# Side-chain replacements in a nanobody against Alba

The target was the DNA/RNA-binding protein Alba: MAEKINETGKKKDDNVIFVGKKGVMAYVLATVTQFNESDEVVIKARGRSINRAVDVAEIVRNRFVVGAVPSVEIGTEEIKGDDGTVNVSTIEITLTKI

The starting nanobody, numbered sequentially along its chain, was: EVQLVESGGGLVQPGRSLTLSCAASGFTVSSAWMTWYRQAPGKQRELVAFIYEDATRYADSVKGRFTISRDNAKNSIYLQMNSLRPEDTALYYCAAMEDSPDEDYAVTEYWGQGTQVTVSS

Predicted starting complex, target first:
């Protein structure tokens, strides 16, 4: 997504954590660290990483950024591969400091 | 069997220092998220400091006075507490979190029994 921002390309991804195959605590650290710079952090995942994204969000908001409010958005993404197109579920969890 | 054993607590006067130790067995502190918590009577347990890899973080109430550190050779973490105040009086716990090897679980968590720190004239 272009950061609806425009020409400088400066992105909005600087408050986004994409959850993949690393351990939960690595993403927890990334999220907690991002809250040093932002009042809002978006945790994104798809497919089998969705469970891990929920775990990350819950650990962060209950242990490290206590009181952060979660907002969840689910979706579907089409992925084209060599053998056709597959659909994968997506999640975006926005944690907001109050 | 995993164990966390805190030591170093005691009764001290305001303004003095203490060093708490937490010796771990059954896992390696260098790969774990290690945290000091404290709980005063009648209050909720609160996070004091954590160390994970190269990152450390402190509660605002102790920042500048307390330092968390890790000694991998002794498989231990420490909490250096300087300029102690009566409000630092609490039972101090060492805790560890590790990524679970089972992908159905997020983390495995271990707790020590705690060591009492009392800051009083």
């Amino acid at each position: 997504m272009a950061e609806k921002i425009n020409e400088t390309g400066k992105k909005k991804d600087d408050n986004v954590i994409f959850v993949g195959k690393k351990g939960v605590m690595a993403y927890v650290l990334a999220t907690v660290t991002q809250f040093n710079e932002s009042d809002e952090v978006v945790i994104k995942a798809r497919g089998r990483s969705i469970n891990r994204a929920v775990d990350v969000a819950e650990i962060v908001r209950n242990r490290f950024v206590v009181g952060a409010v979660p907002s969840v958005e689910i979706g579907t993404e089409e992925i084209k591969g060599d053998d056709g197109t597959v659909n994968v579920s997506t999640i975006e969890i926005t944690l907001t400091k109050i | 069997e995993v164990q966390l054993v805190e030591s170093g607590g005691g009764l001290v006067q305001p303004g003095r220092s203490l060093t708490l130790s937490c010796a771990a067995s059954g896992f390696t502190v260098s790969s774990a998220w290690m945290t000091w918590y404290r709980q005063a009577p009648g209050k909720q347990r609160e996070l004091v400091a954590f160390i994970y890899e190269d990152a450390t973080r402190y509660a605002d109430s102790v920042k500048g006075r307390f330092t968390i550190s890790r000694d991998n050779a002794k498989n231990s973490i420490y909490l250096q507490m300087n300029s102690l105040r009566p409000e630092d009086t609490a039972l101090y716990y060492c805790a560890a979190m590790e990524d679970s090897p089972d992908e159905d679980y997020a983390v495995t968590e271990y707790w020590g029994q705690g060591t009492q720190v009392t800051v009083s004239s």

All structures and binding outcomes here were computed, and none was measured.

Trial 1. The binder received valine in place of Phe50, serine in place of Arg57, aspartate in place of Glu103 and arginine in place of Glu109. Phe50 had touched Alba's Val32 and Phe64, and Arg57 its Val32 and Asn36. Glu103 had grazed target Asn51, and Glu109 had formed a salt bridge with target Arg63. The variant was predicted to behave as a severely compromised binder. No reliable pose emerged, perhaps because hydrophobic bulk was lost and like charges were brought together.

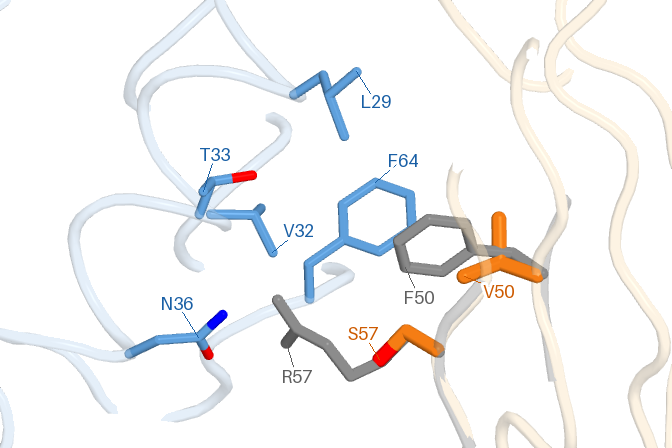
Serine in place of Arg57 and valine in place of Phe50, overlaid on the earlier pose near target Val32, Asn36 and Phe64, with old side chains gray, new ones orange and target residues blue. In every panel, a dashed line is a polar contact in that particular model; the text follows the consensus of the predictions, so the two can differ.

Trial 2. Leucine went in place of both Phe50, which lay against target Val32 and Phe64, and Ala106, which met target Asp55. This form was predicted to grip Alba far less tightly. It could not be placed with confidence, so no contacts explained the drop.

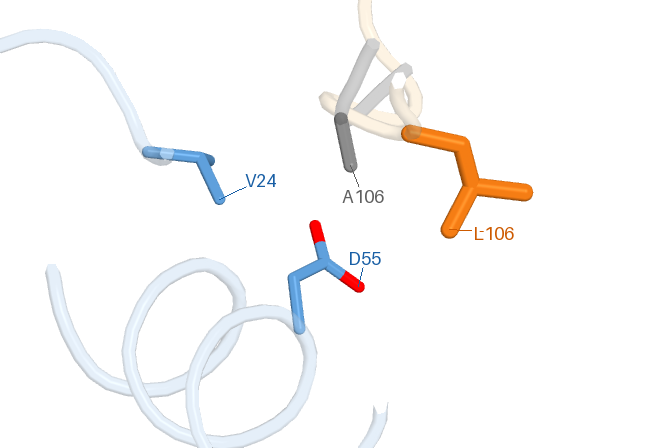
Leucine in place of Ala106, near target Val24 and Asp55.

Trial 3. Leucine in place of Phe50 was paired with tyrosine in place of Asp99, a CDR3 residue that touched target Gly23 and hydrogen-bonded to the backbone of target Val24 and Met25. Introducing the pair lowered predicted affinity. The pose shifted, with Leu50 only brushing target Leu29 and Tyr99 bonding to target Asp55, apparently a poor exchange for the original packing and backbone bonds.

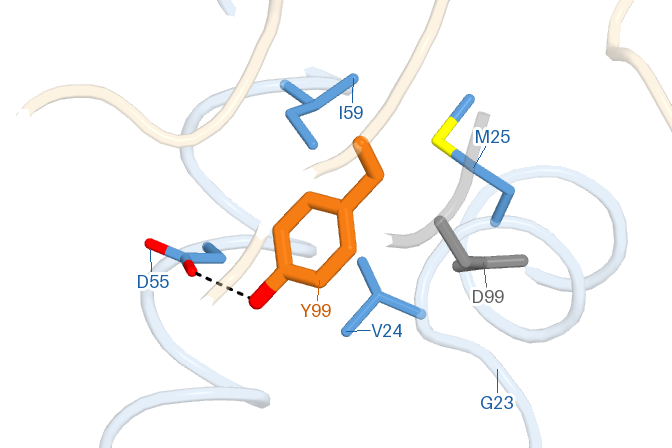
Tyrosine in place of Asp99, near target Val24, Met25 and Asp55.

Trial 4. The binder took methionine in place of Trp33 in CDR1 and tyrosine in place of Met97 in CDR3. Both old residues had touched target Met25 and Phe64, and Trp33 also reached Val28 and Leu29. In this binder, the replacements boosted predicted binding, and the variant became the incumbent. Met33 gave up target Val28, Tyr97 added target Arg63, and binder Tyr37 gained a hydrogen bond to that arginine's backbone. Binder Phe50 and Tyr52 also extended their packing, so the pair may have seated the whole face better.

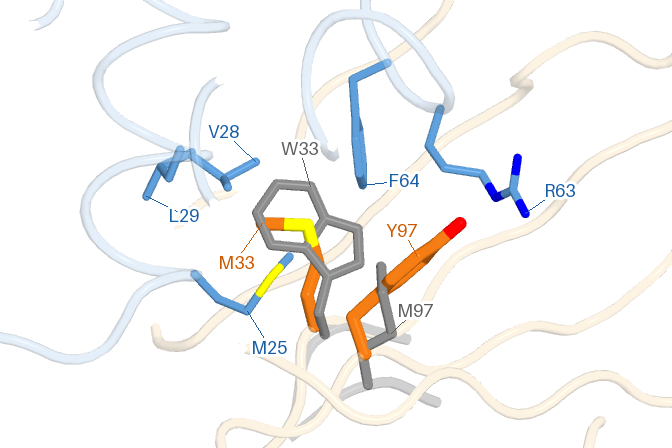
Methionine in place of Trp33 and tyrosine in place of Met97, near target Met25, Leu29, Arg63 and Phe64.

Trial 5. Methionine went in place of Tyr97, which rested on target Met25, Arg63 and Phe64, and tyrosine in place of the backbone-binding Asp99. The predicted direction of binding was downward. Met97 reached only target Phe64, while Tyr99 again traded the backbone bonds for one to target Asp55, a likely cost.

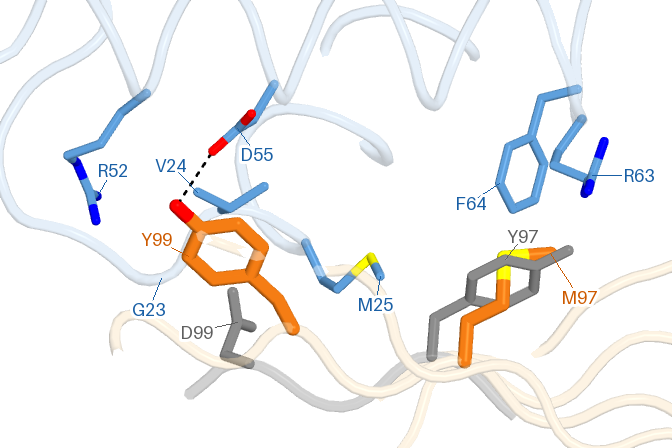
Tyrosine in place of Asp99 and methionine in place of Tyr97, near target Val24, Met25, Asp55 and Phe64.

Trial 6. The replacements were glutamine in place of Arg57, by now hydrogen-bonded to target Thr33, and proline in place of Glu103, which had no steady partner. The variant behaved as an improved binder in the predictions and became the incumbent. Gln57 bonded to target Asn36, and Pro103 grazed target Asn51. Two amides can pair well, and proline may have stiffened CDR3, but their effects were not separated.

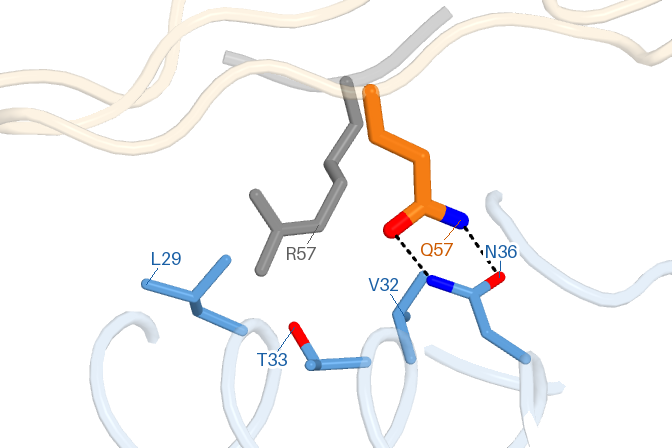
Glutamine in place of Arg57, near target Thr33 and Asn36.

Trial 7. Arginine returned in place of Gln57, the partner of target Asn36, and methionine in place of Tyr97, the neighbor of target Met25, Arg63 and Phe64. This form was expected to grip less tightly. Arg57 bonded to target Thr33, and Met97 exchanged target Arg63 for Ile59. Losing the Asn36 bond may have contributed.

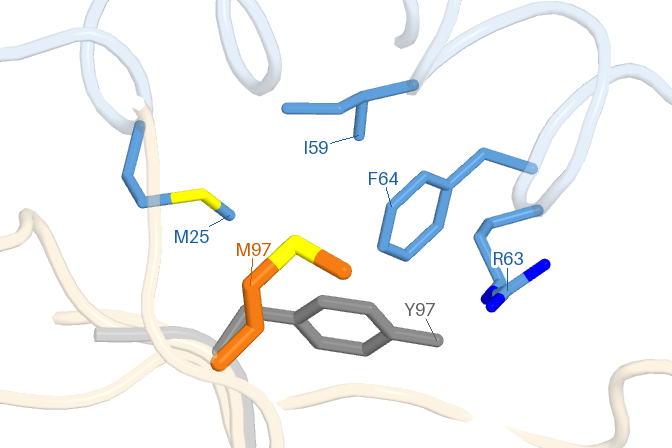
Methionine in place of Tyr97, near target Met25, Ile59, Arg63 and Phe64.

Trial 8. Tyrosine went in place of Phe50, which covered target Leu29, Val32 and Phe64, and glutamine in place of Asp99, which held the target backbone. Introducing them sharply lowered computed affinity. Tyr50 lost target Leu29, and Gln99 bonded to target Val24 but no longer Met25. A neutral amide probably suited these backbone groups less than a carboxylate, and the added hydroxyl may have fitted the nonpolar patch poorly.

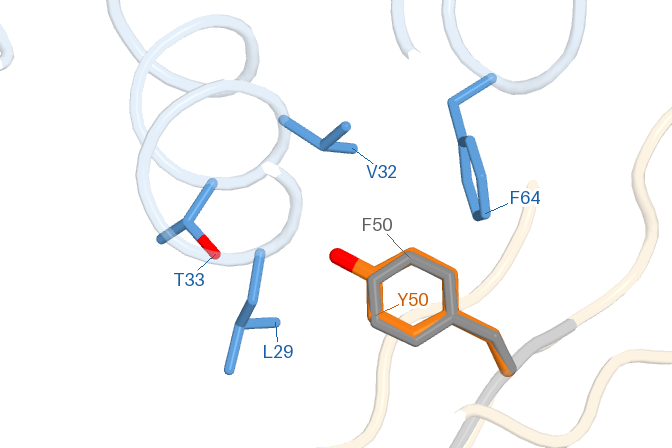
Tyrosine in place of Phe50, near target Leu29, Val32 and Phe64.

Trial 9. The binder received arginine in place of Met33 and valine in place of Tyr52. Both old residues had lain against target Met25 and Leu29, and Met33 also against Phe64. In this binder, the pair greatly reduced predicted binding. No dependable pose was found, plausibly because a charge entered a hydrophobic patch as a covering ring was removed.

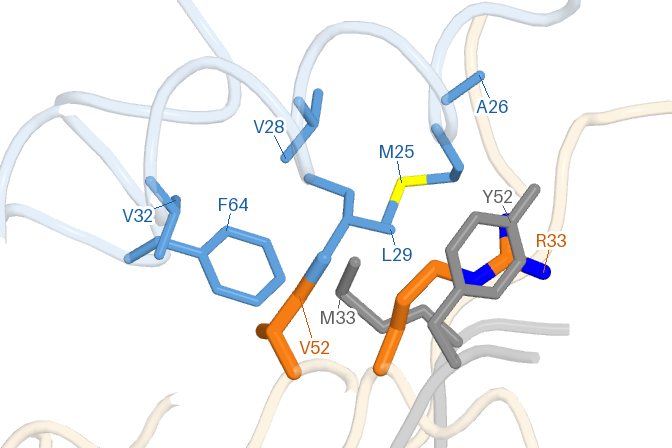
Arginine in place of Met33 and valine in place of Tyr52, near target Met25, Leu29 and Phe64.

Trial 10. Leucine went in place of Glu53, isoleucine in place of Thr56, arginine in place of Tyr105 and tyrosine in place of Thr108. None of the old residues had touched Alba steadily. Predicted binding moved upward, making this variant the incumbent. The new residues made no lasting contact either, although binder Gln57 gained a hydrogen bond to target Thr33. The contacts left the gain largely unexplained.

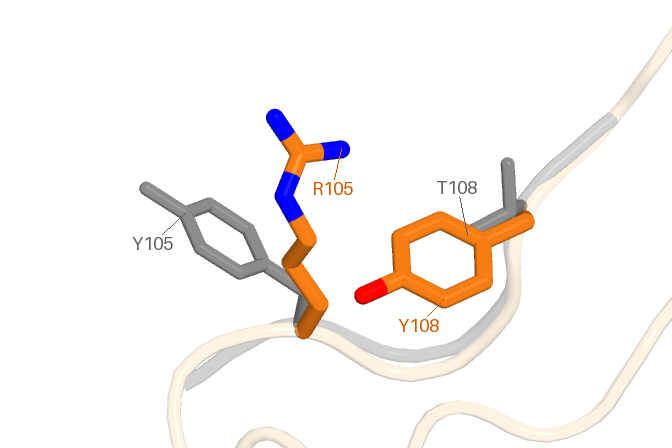
Arginine in place of Tyr105 and tyrosine in place of Thr108, with no target residue close enough to draw.

Trial 11. Methionine in place of Tyr97 came with glycine in place of Ala106. The tyrosine had touched target Met25, Arg63 and Phe64, and the alanine target Asp55. As modelled, the variant behaved much like the incumbent, which was retained. Met97 reached target Ile59 instead of Arg63, and Gly106 only skimmed target Asp55. Methionine's packing seemed an adequate substitute here.

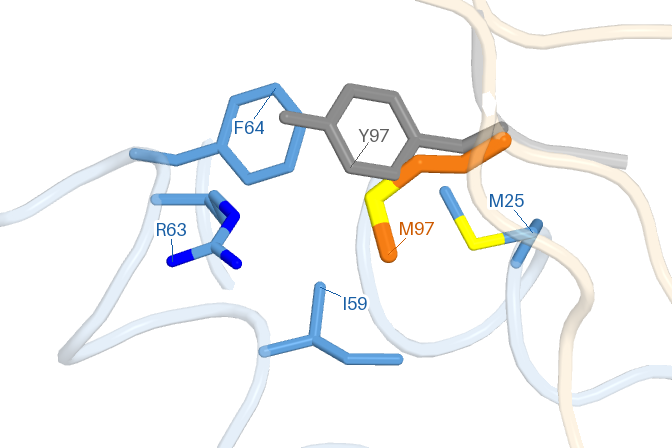
Methionine in place of Tyr97, beside target Met25, Ile59, Arg63 and Phe64.

Trial 12. Tyrosine went in place of Phe50 and leucine in place of Ala55, two CDR2 residues touching target Leu29. This form was predicted to hold Alba less tightly. Leu55 kept that contact, but Tyr50 lost it, and binder Gln57 lost its bond to target Thr33. The echo of trial 8 cast suspicion on the hydroxyl without clearing the leucine.

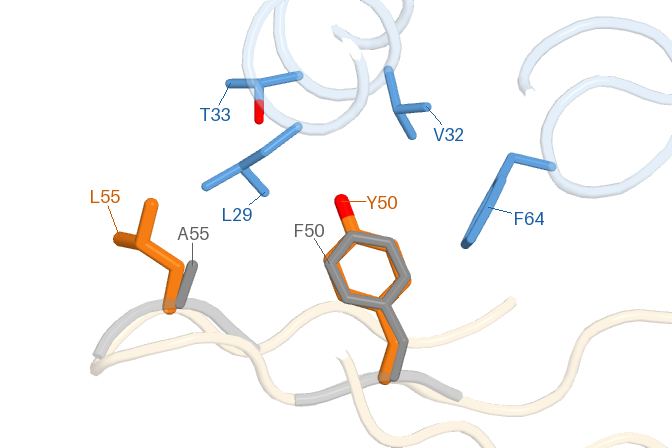
Tyrosine in place of Phe50 and leucine in place of Ala55, near target Leu29, Val32, Thr33 and Phe64.

Trial 13. The binder took glycine in place of Asp54, which lacked a steady contact, and tyrosine in place of Asp99, which met target Gly23, Val24 and Met25. Introducing these lowered predicted affinity greatly. Neither new residue engaged Alba consistently, so the missing backbone bonds were the likeliest cause.

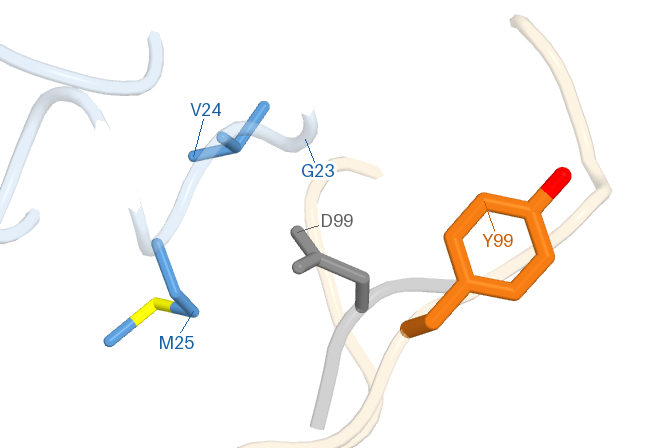
Tyrosine in place of Asp99, near target Gly23, Val24 and Met25.

Trial 14. Tryptophan went in place of Tyr52, which covered target Met25 and Leu29, and leucine in place of the backbone-binding Asp99. In this binder, the pair strongly reduced computed binding. Trp52 added target Ala26, and Leu99 still touched target Gly23 and Met25 but made no hydrogen bonds. Binder Met33 and Val107 also lost some packing. Filling the space at position 99 was apparently not enough.

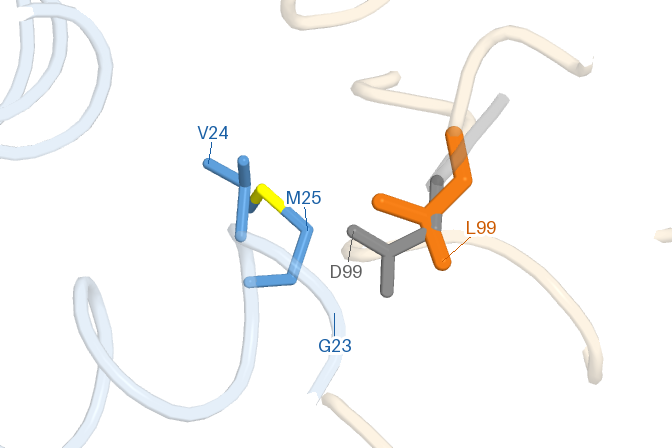
Leucine in place of Asp99, near target Gly23, Val24 and Met25.

Trial 15. Tyrosine went in place of Phe50, and serine in place of Ala55, Tyr97 and Asp99. Together the old residues had spanned the site, from target Gly23 and Met25 to Leu29, Val32, Arg63 and Phe64. The predicted direction was steeply downward. No trustworthy pose remained, probably because packing and hydrogen bonding were disturbed at once.

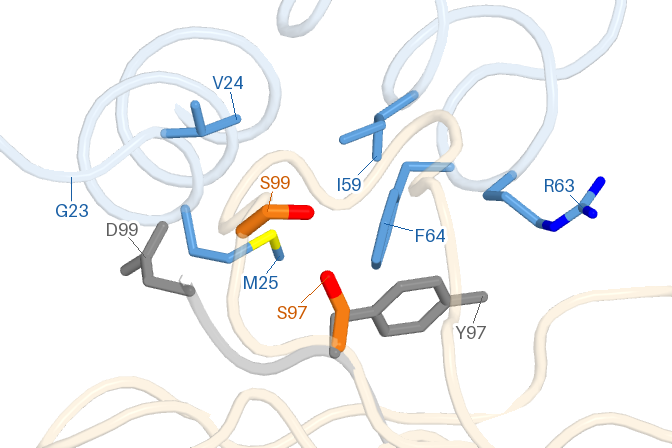
Serine in place of Asp99 and Tyr97, overlaid on the earlier pose near target Val24, Met25, Arg63 and Phe64.

Trial 16. Tryptophan returned in place of Met33 and methionine in place of Tyr97, both neighbors of target Met25 and Phe64. The variant was predicted to behave about as well as the incumbent, which stayed. Trp33 regained target Val28 and Met97 added target Ile59, but binder Thr35 and Phe50 lost target Phe64, and Gln57 its bond to target Thr33. These shifts may have cancelled out, suggesting that the benefit in trial 4 depended on the surrounding sequence.

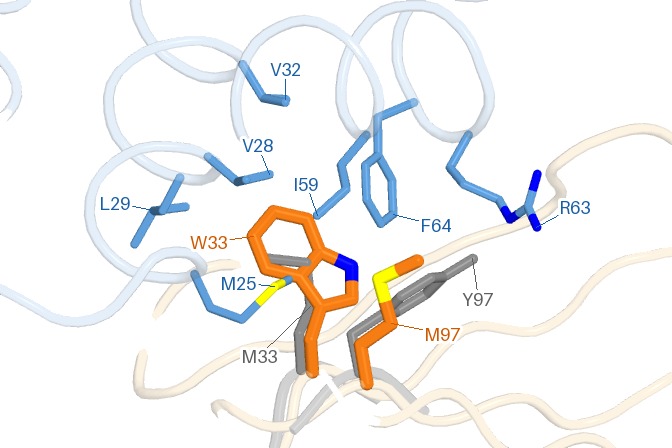
Tryptophan in place of Met33 and methionine in place of Tyr97, near target Met25, Val28, Ile59 and Phe64.

The best design carried the replacements from trials 4, 6 and 10. Its interface was modelled with confidence, and it was predicted to bind far better than the starting nanobody.

Its sequence was: EVQLVESGGGLVQPGRSLTLSCAASGFTVSSAMMTWYRQAPGKQRELVAFIYLDAIQYADSVKGRFTISRDNAKNSIYLQMNSLRPEDTALYYCAAYEDSPDPDRAVYEYWGQGTQVTVSS

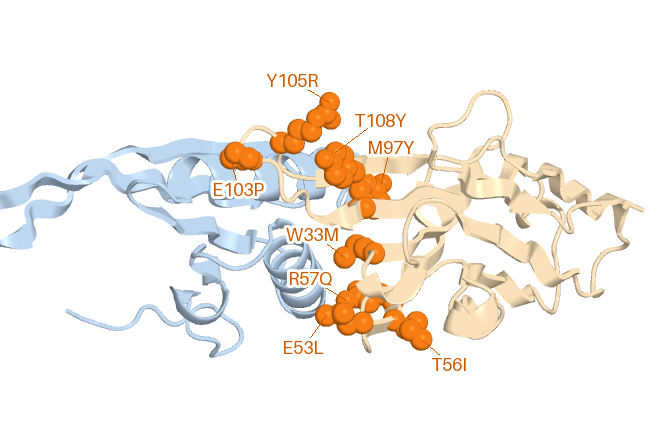
The final complex, with Alba pale blue, the binder pale orange and side chains that differ from the start as orange spheres.

The predictions favored a binder that covered Alba's hydrophobic Met25, Leu29, Val32 and Phe64, using phenylalanine at position 50, tyrosine at 52, methionine or tryptophan at 33, and tyrosine or methionine at 97. Binder Leu47, Ala55 and Val107 added nonpolar packing. Around this patch, the favored design placed Asp99 on the backbone of target Val24 and Met25, Gln57 on target Thr33 and Asn36, and Tyr37 and Glu109 on target Arg63. Every variant that replaced Phe50 or Asp99 had weaker predicted binding, although neither was changed alone. The predictions therefore favored keeping that plain ring and that short carboxylate and, more tentatively, avoiding positive charge at binder positions 33 and 109.